Side-chain swaps in a minibinder against a Pelagibacteraceae protein

The target is an organic solvent tolerance-like N-terminal domain-containing protein from unclassified Pelagibacteraceae, and the sequence shown may be just one domain of it. The site lies mostly on β-strands, where nonpolar side chains sit among charged and polar ones.

Target sequence: MKIIFSILILLFSSSISYSKNTDIIHDFKITFDCKLEKIMIKNKDFNYQTFTADNIEVDKNKVLKVVAAQPSVLTINGLSEFIDTYSDISKDDVRIAKNDTILFKNIDKEKKYSESVFLNRSTGELIHEVTKNMNTKDNEKYISFFDCTKEL

Starting binder, a helical minibinder of 93 residues: DDDEIVKELFEEGISPTIVVLWYLRSYFREDAEPLPEDLDPDDEDDRDYVRRALRRLIDRLAEILGLDDLDWFYDDFESEDDLVDMFFYFFVR

The predicted pose of the binder on its target:
Amino acid sequence: MKIIFSILILLFSSSISYSKNTDIIHDFKITFDCKLEKIMIKNKDFNYQTFTADNIEVDKNKVLKVVAAQPSVLTINGLSEFIDTYSDISKDDVRIAKNDTILFKNIDKEKKYSESVFLNRSTGELIHEVTKNMNTKDNEKYISFFDCTKEL
Amino acid sequence: DDDEIVKELFEEGISPTIVVLWYLRSYFREDAEPLPEDLDPDDEDDRDYVRRALRRLIDRLAEILGLDDLDWFYDDFESEDDLVDMFFYFFVR
């Protein structure tokens, strides 16, 4: 009978399957607090006109929360508070790139919609762009600039 | 290295508008071309100056990216006057 054999398999499986609690430490994330610098708008009413935080009815003290985690998670909360048509970002397929940059894109050709994010981690520059009606005469762009500081 | 960041943005398919706006800001931080004081967006001579500066900048981007044509860039803008307006409003506070 194989009772000893079954016990050895269980012990061996336990040793191999032990969870490395240090893997939680390697799920590294970086949090940024970002303040609005300005918004640039291209639509029927504006041709790339720029509005500072002081020039718009937005809470000037509002902070955009940006969380980036390795390997590919990005969360941006608070976008809709700056422009009503913005939606928050929560994605697990985001590029954290080699030049101290965080990059996100979302292109929906059926809806003629694109969204892009660039964050330079070394300077704290964040640029967010939404394009509507892309590749048409009615194309609209909403571009927001943020100054970000890393939380410790 | 700003050239490497430009390449990375292009390779990852980030909006050409973001690439230009970031490169404009980075370019003038490095003092590669002096920004004249008191440019007037309604003055045609000042608009021509900006137009020529933007053409040089876009040519430099194409060189960095190894592009033979500028369709990638100009598909994102309706006209060169849009770029000039974007330049003026980007640097005006």
């Amino acid at each position: 009978m194989k009772i000893i054999f079954s016990i050895l398999i269980l012990l061996f499986s336990s040793s191999i399957s032990y969870s490395k609690n240090t893997d939680i430490i390697h799920d590294f994330k970086i949090t940024f607090d970002c303040k609005l610098e300005k918004i640039m708008i291209k639509n029927k009413d504006f041709n790339y006109q720029t509005f500072t935080a002081d020039n718009i009815e937005v809470d000037k003290n509002k902070v955009l929360k940006v969380v980036a985690a390795q390997p590919s998670v990005l969360t941006i909360n608070g976008l809709s508070e700056f422009i009503d048509t913005y939606s928050d970002i929560s994605k697990d397929d985001v590029r954290i790139a080699k030049n101290d940059t965080i990059l996100f894109k979302n292109i929906d050709k059926e809806k003629k919609y694109s969204e892009s994010v660039f964050l330079n981690r070394s300077t704290g520059e964040l640029i967010h762009e939404v394009t509507k009606n892309m590749n048409t005469k009615d194309n609209e762009k909403y571009i927001s600039f943020f100054d970000c500081t890393k939380e410790l | 290295d700003d050239d490497e960041i430009v390449k990375e943005l292009f390779e990852e398919g980030i909006s050409p508008t973001i690439v230009v706006l970031w490169y404009l800001r980075s370019y003038f931080r490095e003092d590669a071309e002096p920004l004249p004081e008191d440019l007037d967006p309604d003055d045609e001579d000042d608009r021509d100056y900006v137009r020529r500066a933007l053409r040089r900048l876009i040519d430099r981007l194409a060189e960095i990216l190894g592009l033979d044509d500028l369709d990638w860039f100009y598909d994102d803008f309706e006209s060169e006057d849009d770029l000039v307006d974007m330049f003026f409003y980007f640097f005006v506070r």

All structures here are models, and every effect on binding is a computed estimate that no experiment has checked. Each round alters the working design, the best so far. Residues belong to the binder unless marked as the target's.

Round 1. E12 forms a salt bridge with target R95, E78 grazes target K42, D82 hydrogen-bonds to target N47, and F90 rests on target K38, M40 and F145. What does E12Q+E78K+D82E+F90P do?

Prediction: Binding is greatly reduced. Q12 loses the salt bridge, K78 brings positive charge near target K42, and P90 no longer reaches target F145. Together these probably outweigh E82's new salt bridge to target K42.

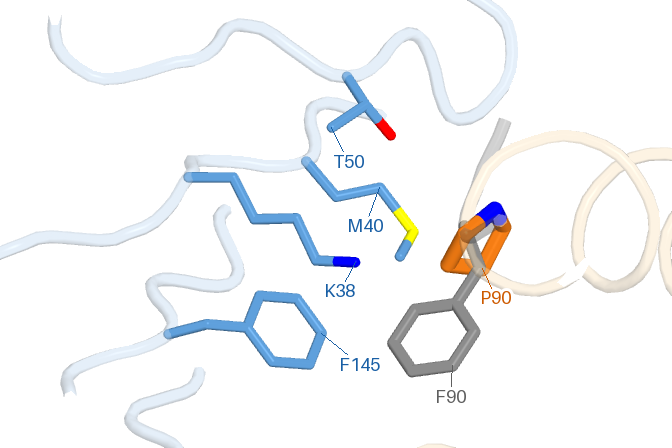
F90P beside target K38, M40 and F145, with the old side chain gray, the new one orange and target residues blue. Each close-up shows one of several predicted models, with close polar atoms joined by dashes; the description keeps to bonds found in a majority of the models.

Round 2. I5, in helix 1, packs against target N99 and F118. How does I5T fare?

Prediction: Predicted affinity falls sharply. The smaller, more polar threonine hardly reaches either residue, and nearby E8 loses its hydrogen bonds to target N99 and T101. Helix 1 may sit less securely in this version of the binder.

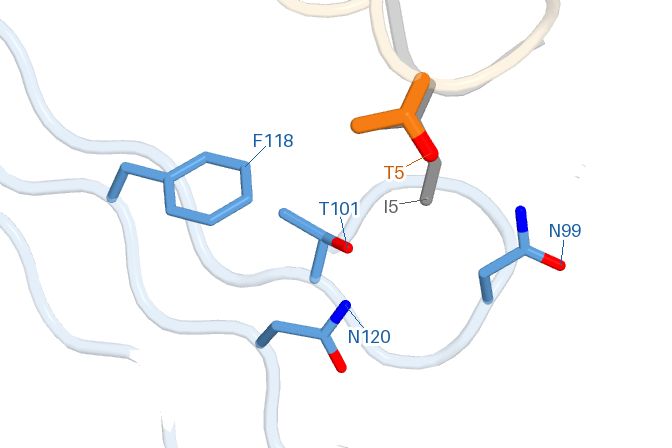
I5T with target N99, T101 and F118.

Round 3. E4 and G13 skim target N99 and K105, respectively. L9 lies on target L103 and F118, and D82 contacts target N47 and Y48. What follows from E4Y+L9F+G13S+D82L?

Prediction: The variant is predicted to bind far worse. It has no reliable modeled pose, so contacts cannot explain the loss or single out a swap.

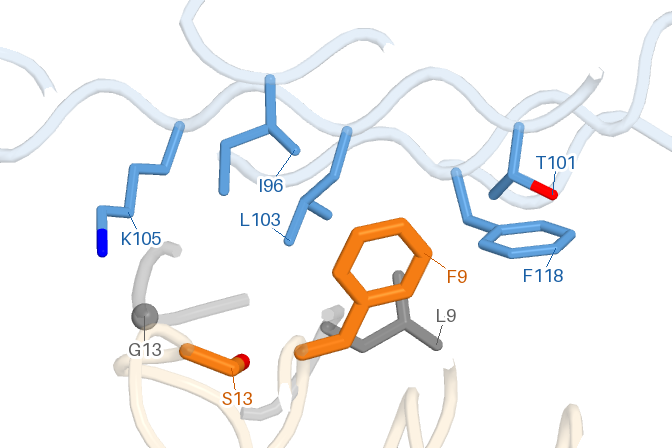
L9F and G13S near target L103, K105 and F118.

Round 4. R25, in helix 2, forms salt bridges with target E37 and E125 but also lies near the positive target K38. What is the effect of R25Y?

Prediction: The swap is predicted to impair binding. Tyrosine packs and hydrogen-bonds with target E125 but forms no salt bridges, and E8 loses its contacts with target N99 and T101. A rigid ring may fit here less easily than a flexible chain.

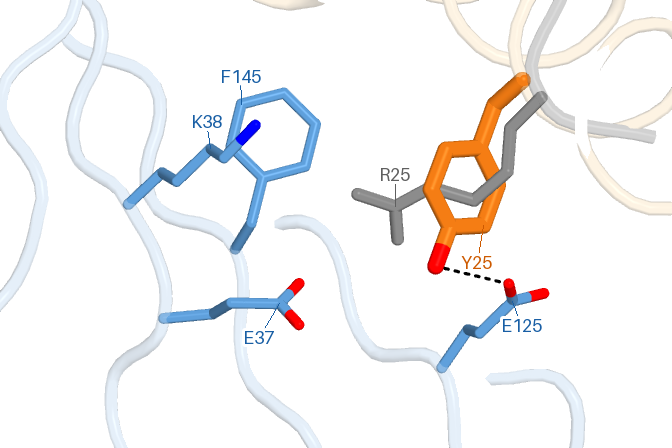
R25Y among target E37, K38, E125 and F145.

Round 5. S15 hydrogen-bonds to target E129, and I18 packs on target S116, F118, I127 and E129. E78 is at the rim, while Y89 lies along target Y48, Q49 and T50. What about S15W+I18V+E78I+Y89M?

Prediction: Predicted binding drops steeply, and no dependable pose emerges. Tryptophan might crowd the space serine occupied, but there are no contacts to support that guess.

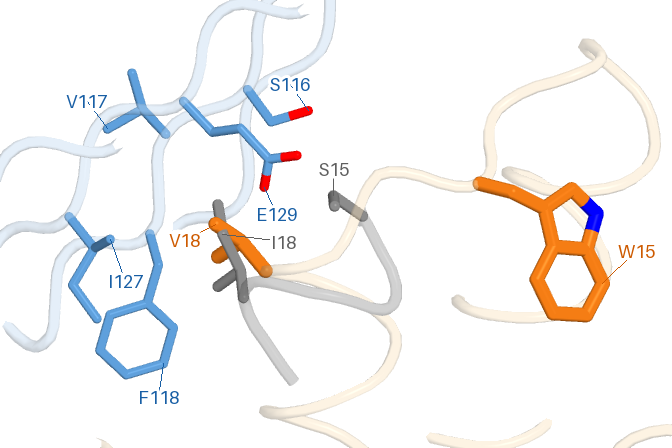
I18V and S15W near target S116, F118, I127 and E129.

Round 6. E8 hydrogen-bonds to target K98, N99 and T101, and L9 covers target L103 and F118. G13 brushes target K105, while W22 packs on target F118 and hydrogen-bonds to target E125. How does E8L+L9K+G13W+W22N compare?

Prediction: Predicted affinity falls. The binder shifts, leaving L8 and K9 without lasting contacts and E12 without its salt bridge. W13 settles on target R95 and L103, and N22 still touches target F118. Placing a charge where leucine covered a nonpolar patch is one plausible cause.

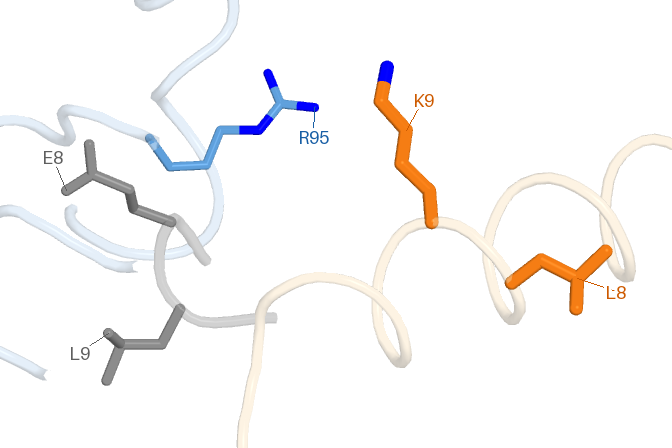
E8L and L9K with target R95, the old binder laid onto the new pose.

Round 7. R93, the binder's terminal residue, has no persistent contact with the target. Does R93K matter?

Prediction: Binding is essentially unchanged. Lysine keeps the charge and likewise stays unengaged. The starting binder remains the working design.

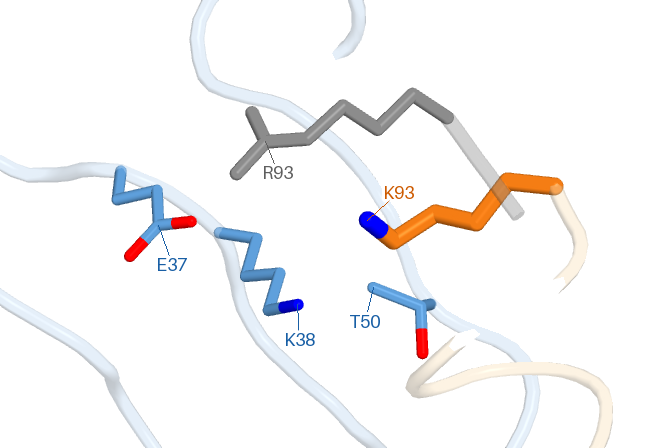
R93K near target E37, K38 and T50.

Round 8. Y89, in helix 5, packs on target Y48 and Q49, and its backbone hydrogen-bonds to target T50. What happens with Y89Q?

Prediction: The swap is predicted to improve binding. Glutamine keeps those contacts and adds a hydrogen bond to the backbone of target T50, although R29 loses its salt bridge to target E125. An amide can pair with exposed backbone groups on a strand, which probably explains the gain. Y89Q enters the working design.

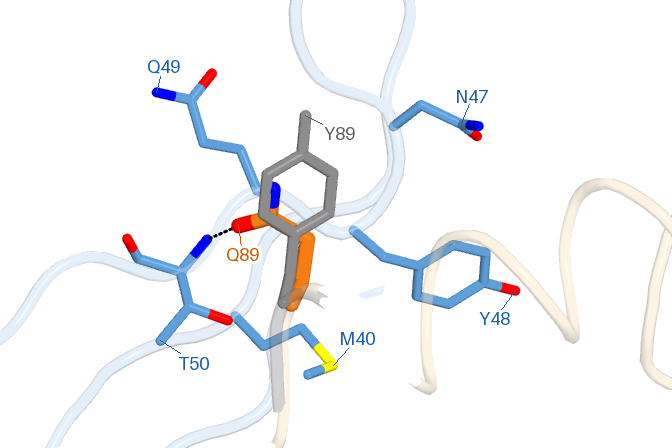
Y89Q beside target Y48, Q49 and T50.

Round 9. G13 grazes target K105, P34 makes no steady contact, E78 now pairs with target K42, and F90 packs on target K38, M40 and F145. What does G13D+P34E+E78D+F90D do?

Prediction: This design is predicted to bind worse. D13 and D90 gain salt bridges to target K105 and K38, D78 keeps its pairing, and E34 stays unengaged. However, D90 leaves target F145 and puts a charge against the nonpolar target M40, which may cost more than the new pairs return.

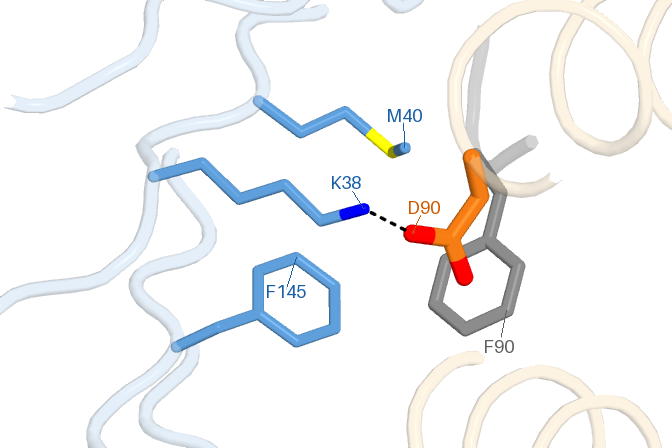
F90D with target K38, M40 and F145.

Round 10. E12 pairs with target R95, and R25 with target E37 and E125. I18 reaches target S116, F118, I127 and E129, and F90 covers target K38, M40 and F145. How does E12Q+I18V+R25Y+F90Y fare?

Prediction: Predicted binding is reduced. Y90 keeps the ring's contacts, but Q12 trades its salt bridge for a hydrogen bond, V18 loses target S116 and F118, and Y25 only packs on target E125. R25Y was unfavorable alone and probably contributes.

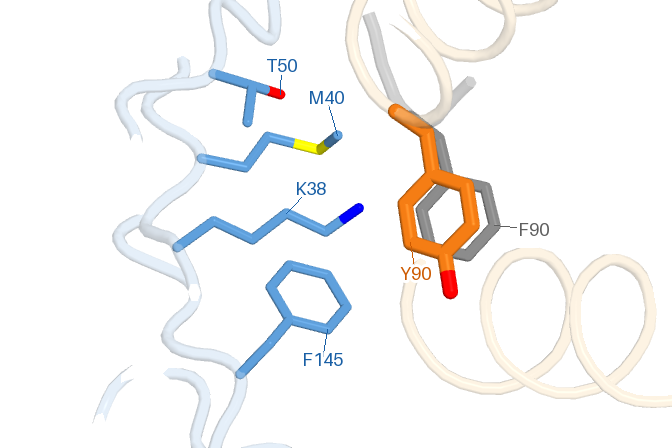
F90Y with target K38, M40 and F145.

Round 11. I5, I18 and W22 all touch target F118, and W22 also hydrogen-bonds to target E125. D82 contacts target K42, N47 and Y48. What comes of I5T+I18M+W22V+D82E?

Prediction: Predicted affinity rises. T5 and V22 touch target F118, M18 lies on target S116, I127 and E129, and E82 keeps the salt bridge to target K42. E8 loses its hydrogen bonds to target N99 and T101, but E12 and I14 now engage target K105.

Repacking around target F118 may let the helices settle differently, though no single swap can take the credit. I5T was strongly unfavorable in round 2, so either its effect depends on its neighbors or the other changes outweigh it. All four swaps join the working design.

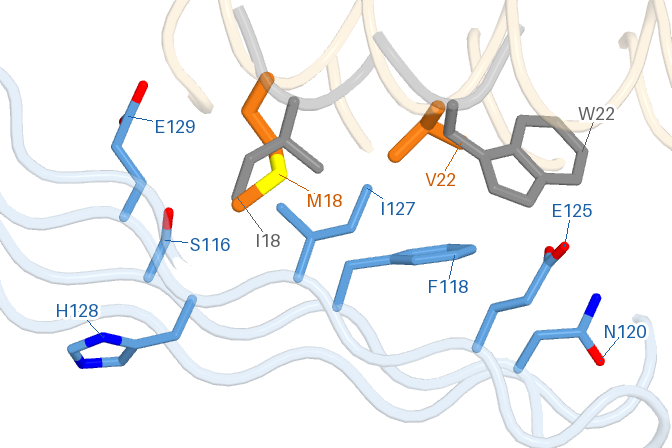
I18M and W22V over target S116, F118, E125, I127 and E129.

Round 12. R29 touches target T123 and pairs with target E125, and M86 packs on target M40 and Y48. F90 now only bonds to target K38 through its backbone, while F91 skims that lysine. What is the effect of R29H+M86Y+F90W+F91Y?

Prediction: The set is predicted to impair binding. H29 and Y91 make no lasting contact, Y86 and W90 gain no partners, and R25 loses its salt bridge to target E37. The added bulk seems to bring nothing that offsets the lost charge pairs.

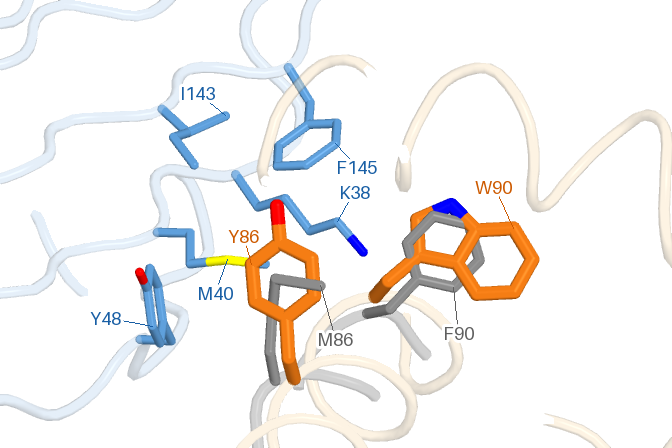
M86Y and F90W near target K38, M40, Y48 and F145.

Round 13. L21 sits on target M40, I143 and F145, V22 on target F118, and M86 on target M40 and Y48. F90's backbone bonds to target K38. What about L21W+V22W+M86F+F90M?

Prediction: Predicted affinity falls a long way. W21 leaves leucine's patch for target F118 and I127, crowding toward W22, which also lies on target F118. F86 keeps its partners, and M90 reaches target M40 and F145 but loses the backbone bond. Tryptophan may be too large for position 21, though that swap is not tested alone.

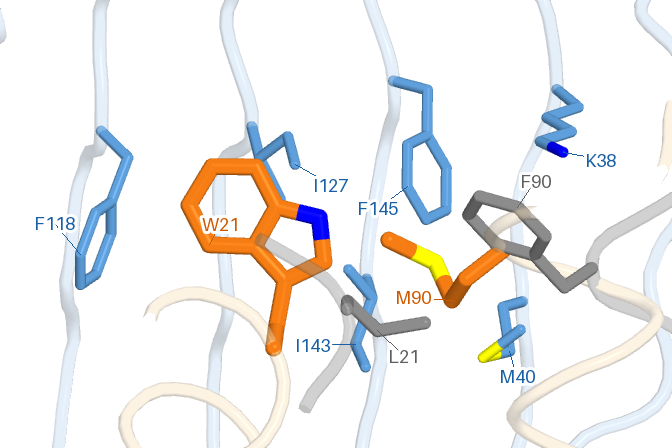
F90M and L21W among target M40, F118, I127, I143 and F145.

Round 14. V92 packs on target T50, and its backbone hydrogen-bonds to target K38. How does V92I compare?

Prediction: Predicted binding holds about steady. Isoleucine makes the same contacts, so its extra carbon apparently adds little. The working design keeps valine.

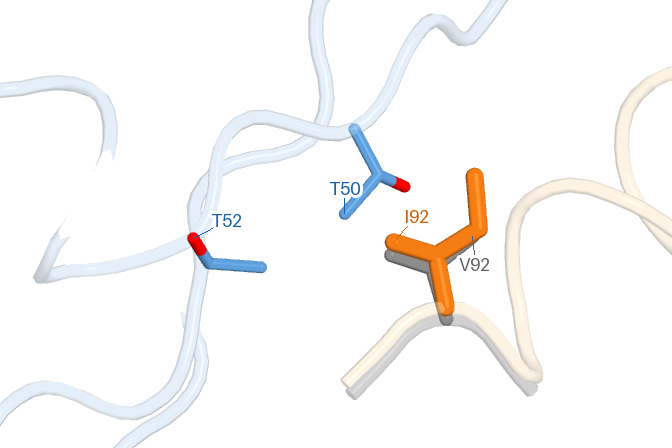
V92I beside target T50 and T52.

Round 15. R25 now pairs with target E37, packs on target F145 and remains near the like-charged target K38. What does R25M do?

Prediction: Affinity is about the same. Methionine gives up the salt bridge, escapes the repulsion and packs on target F118, E125 and I127. These changes may cancel, suggesting that charge is dispensable here and that tyrosine's earlier cost owes something to shape. The working design keeps arginine.

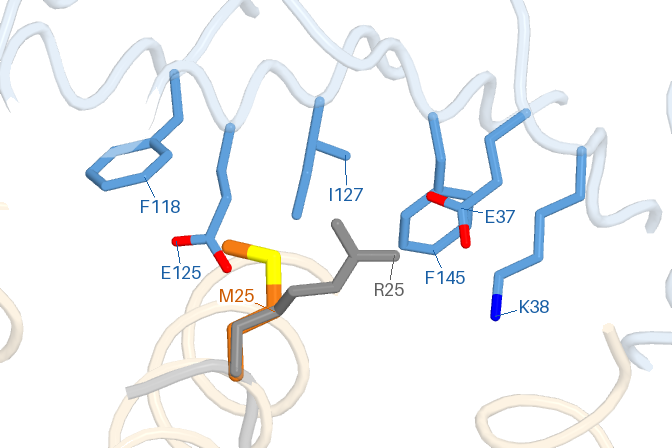
R25M among target E37, K38, F118, E125 and I127.

The best design comes from round 11 and carries I5T+I18M+W22V+D82E+Y89Q. It has a confidently modeled interface and is predicted to bind better than the starting binder.

Final sequence: DDDETVKELFEEGISPTMVVLVYLRSYFREDAEPLPEDLDPDDEDDRDYVRRALRRLIDRLAEILGLDDLDWFYDDFESEDELVDMFFQFFVR

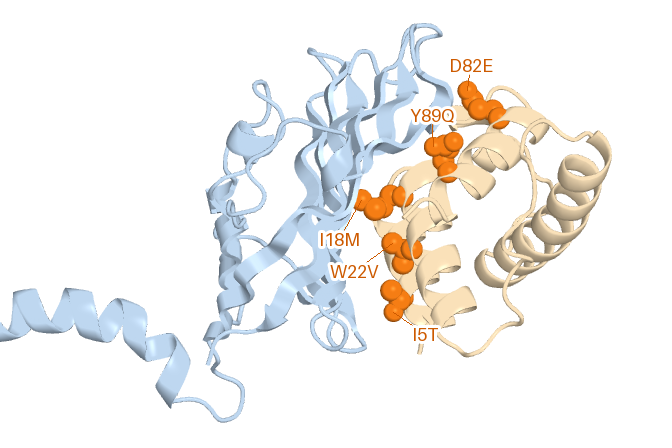
The final complex, with the target pale blue, the binder pale orange and side chains that differ from the start as orange spheres.

The predictions favor nonpolar side chains of moderate size across the center of the site: L9 on target L103 and F118, M18 on target I127, L21 on target M40, I143 and F145, V22 on target F118, and M86 on target M40 and Y48. Around these they favor polar partners: E12 for target R95 and K105, S15 for target E129, R29 for target E125, and E82 for target K42. Most of these preferences are inferred from combined swaps, whereas glutamine at 89, bonding to the backbone of target T50, has direct support.

Position 25 accepts a long, flexible arginine or methionine, and conservative swaps at 92 and 93 matter little. The predictions argue against tyrosine at 25 and against threonine at 5 on its own. More tentatively, they discourage charges at 9 and 90, proline at 90, removing the charge at 12, and bulky rings at 15, 21 and 86.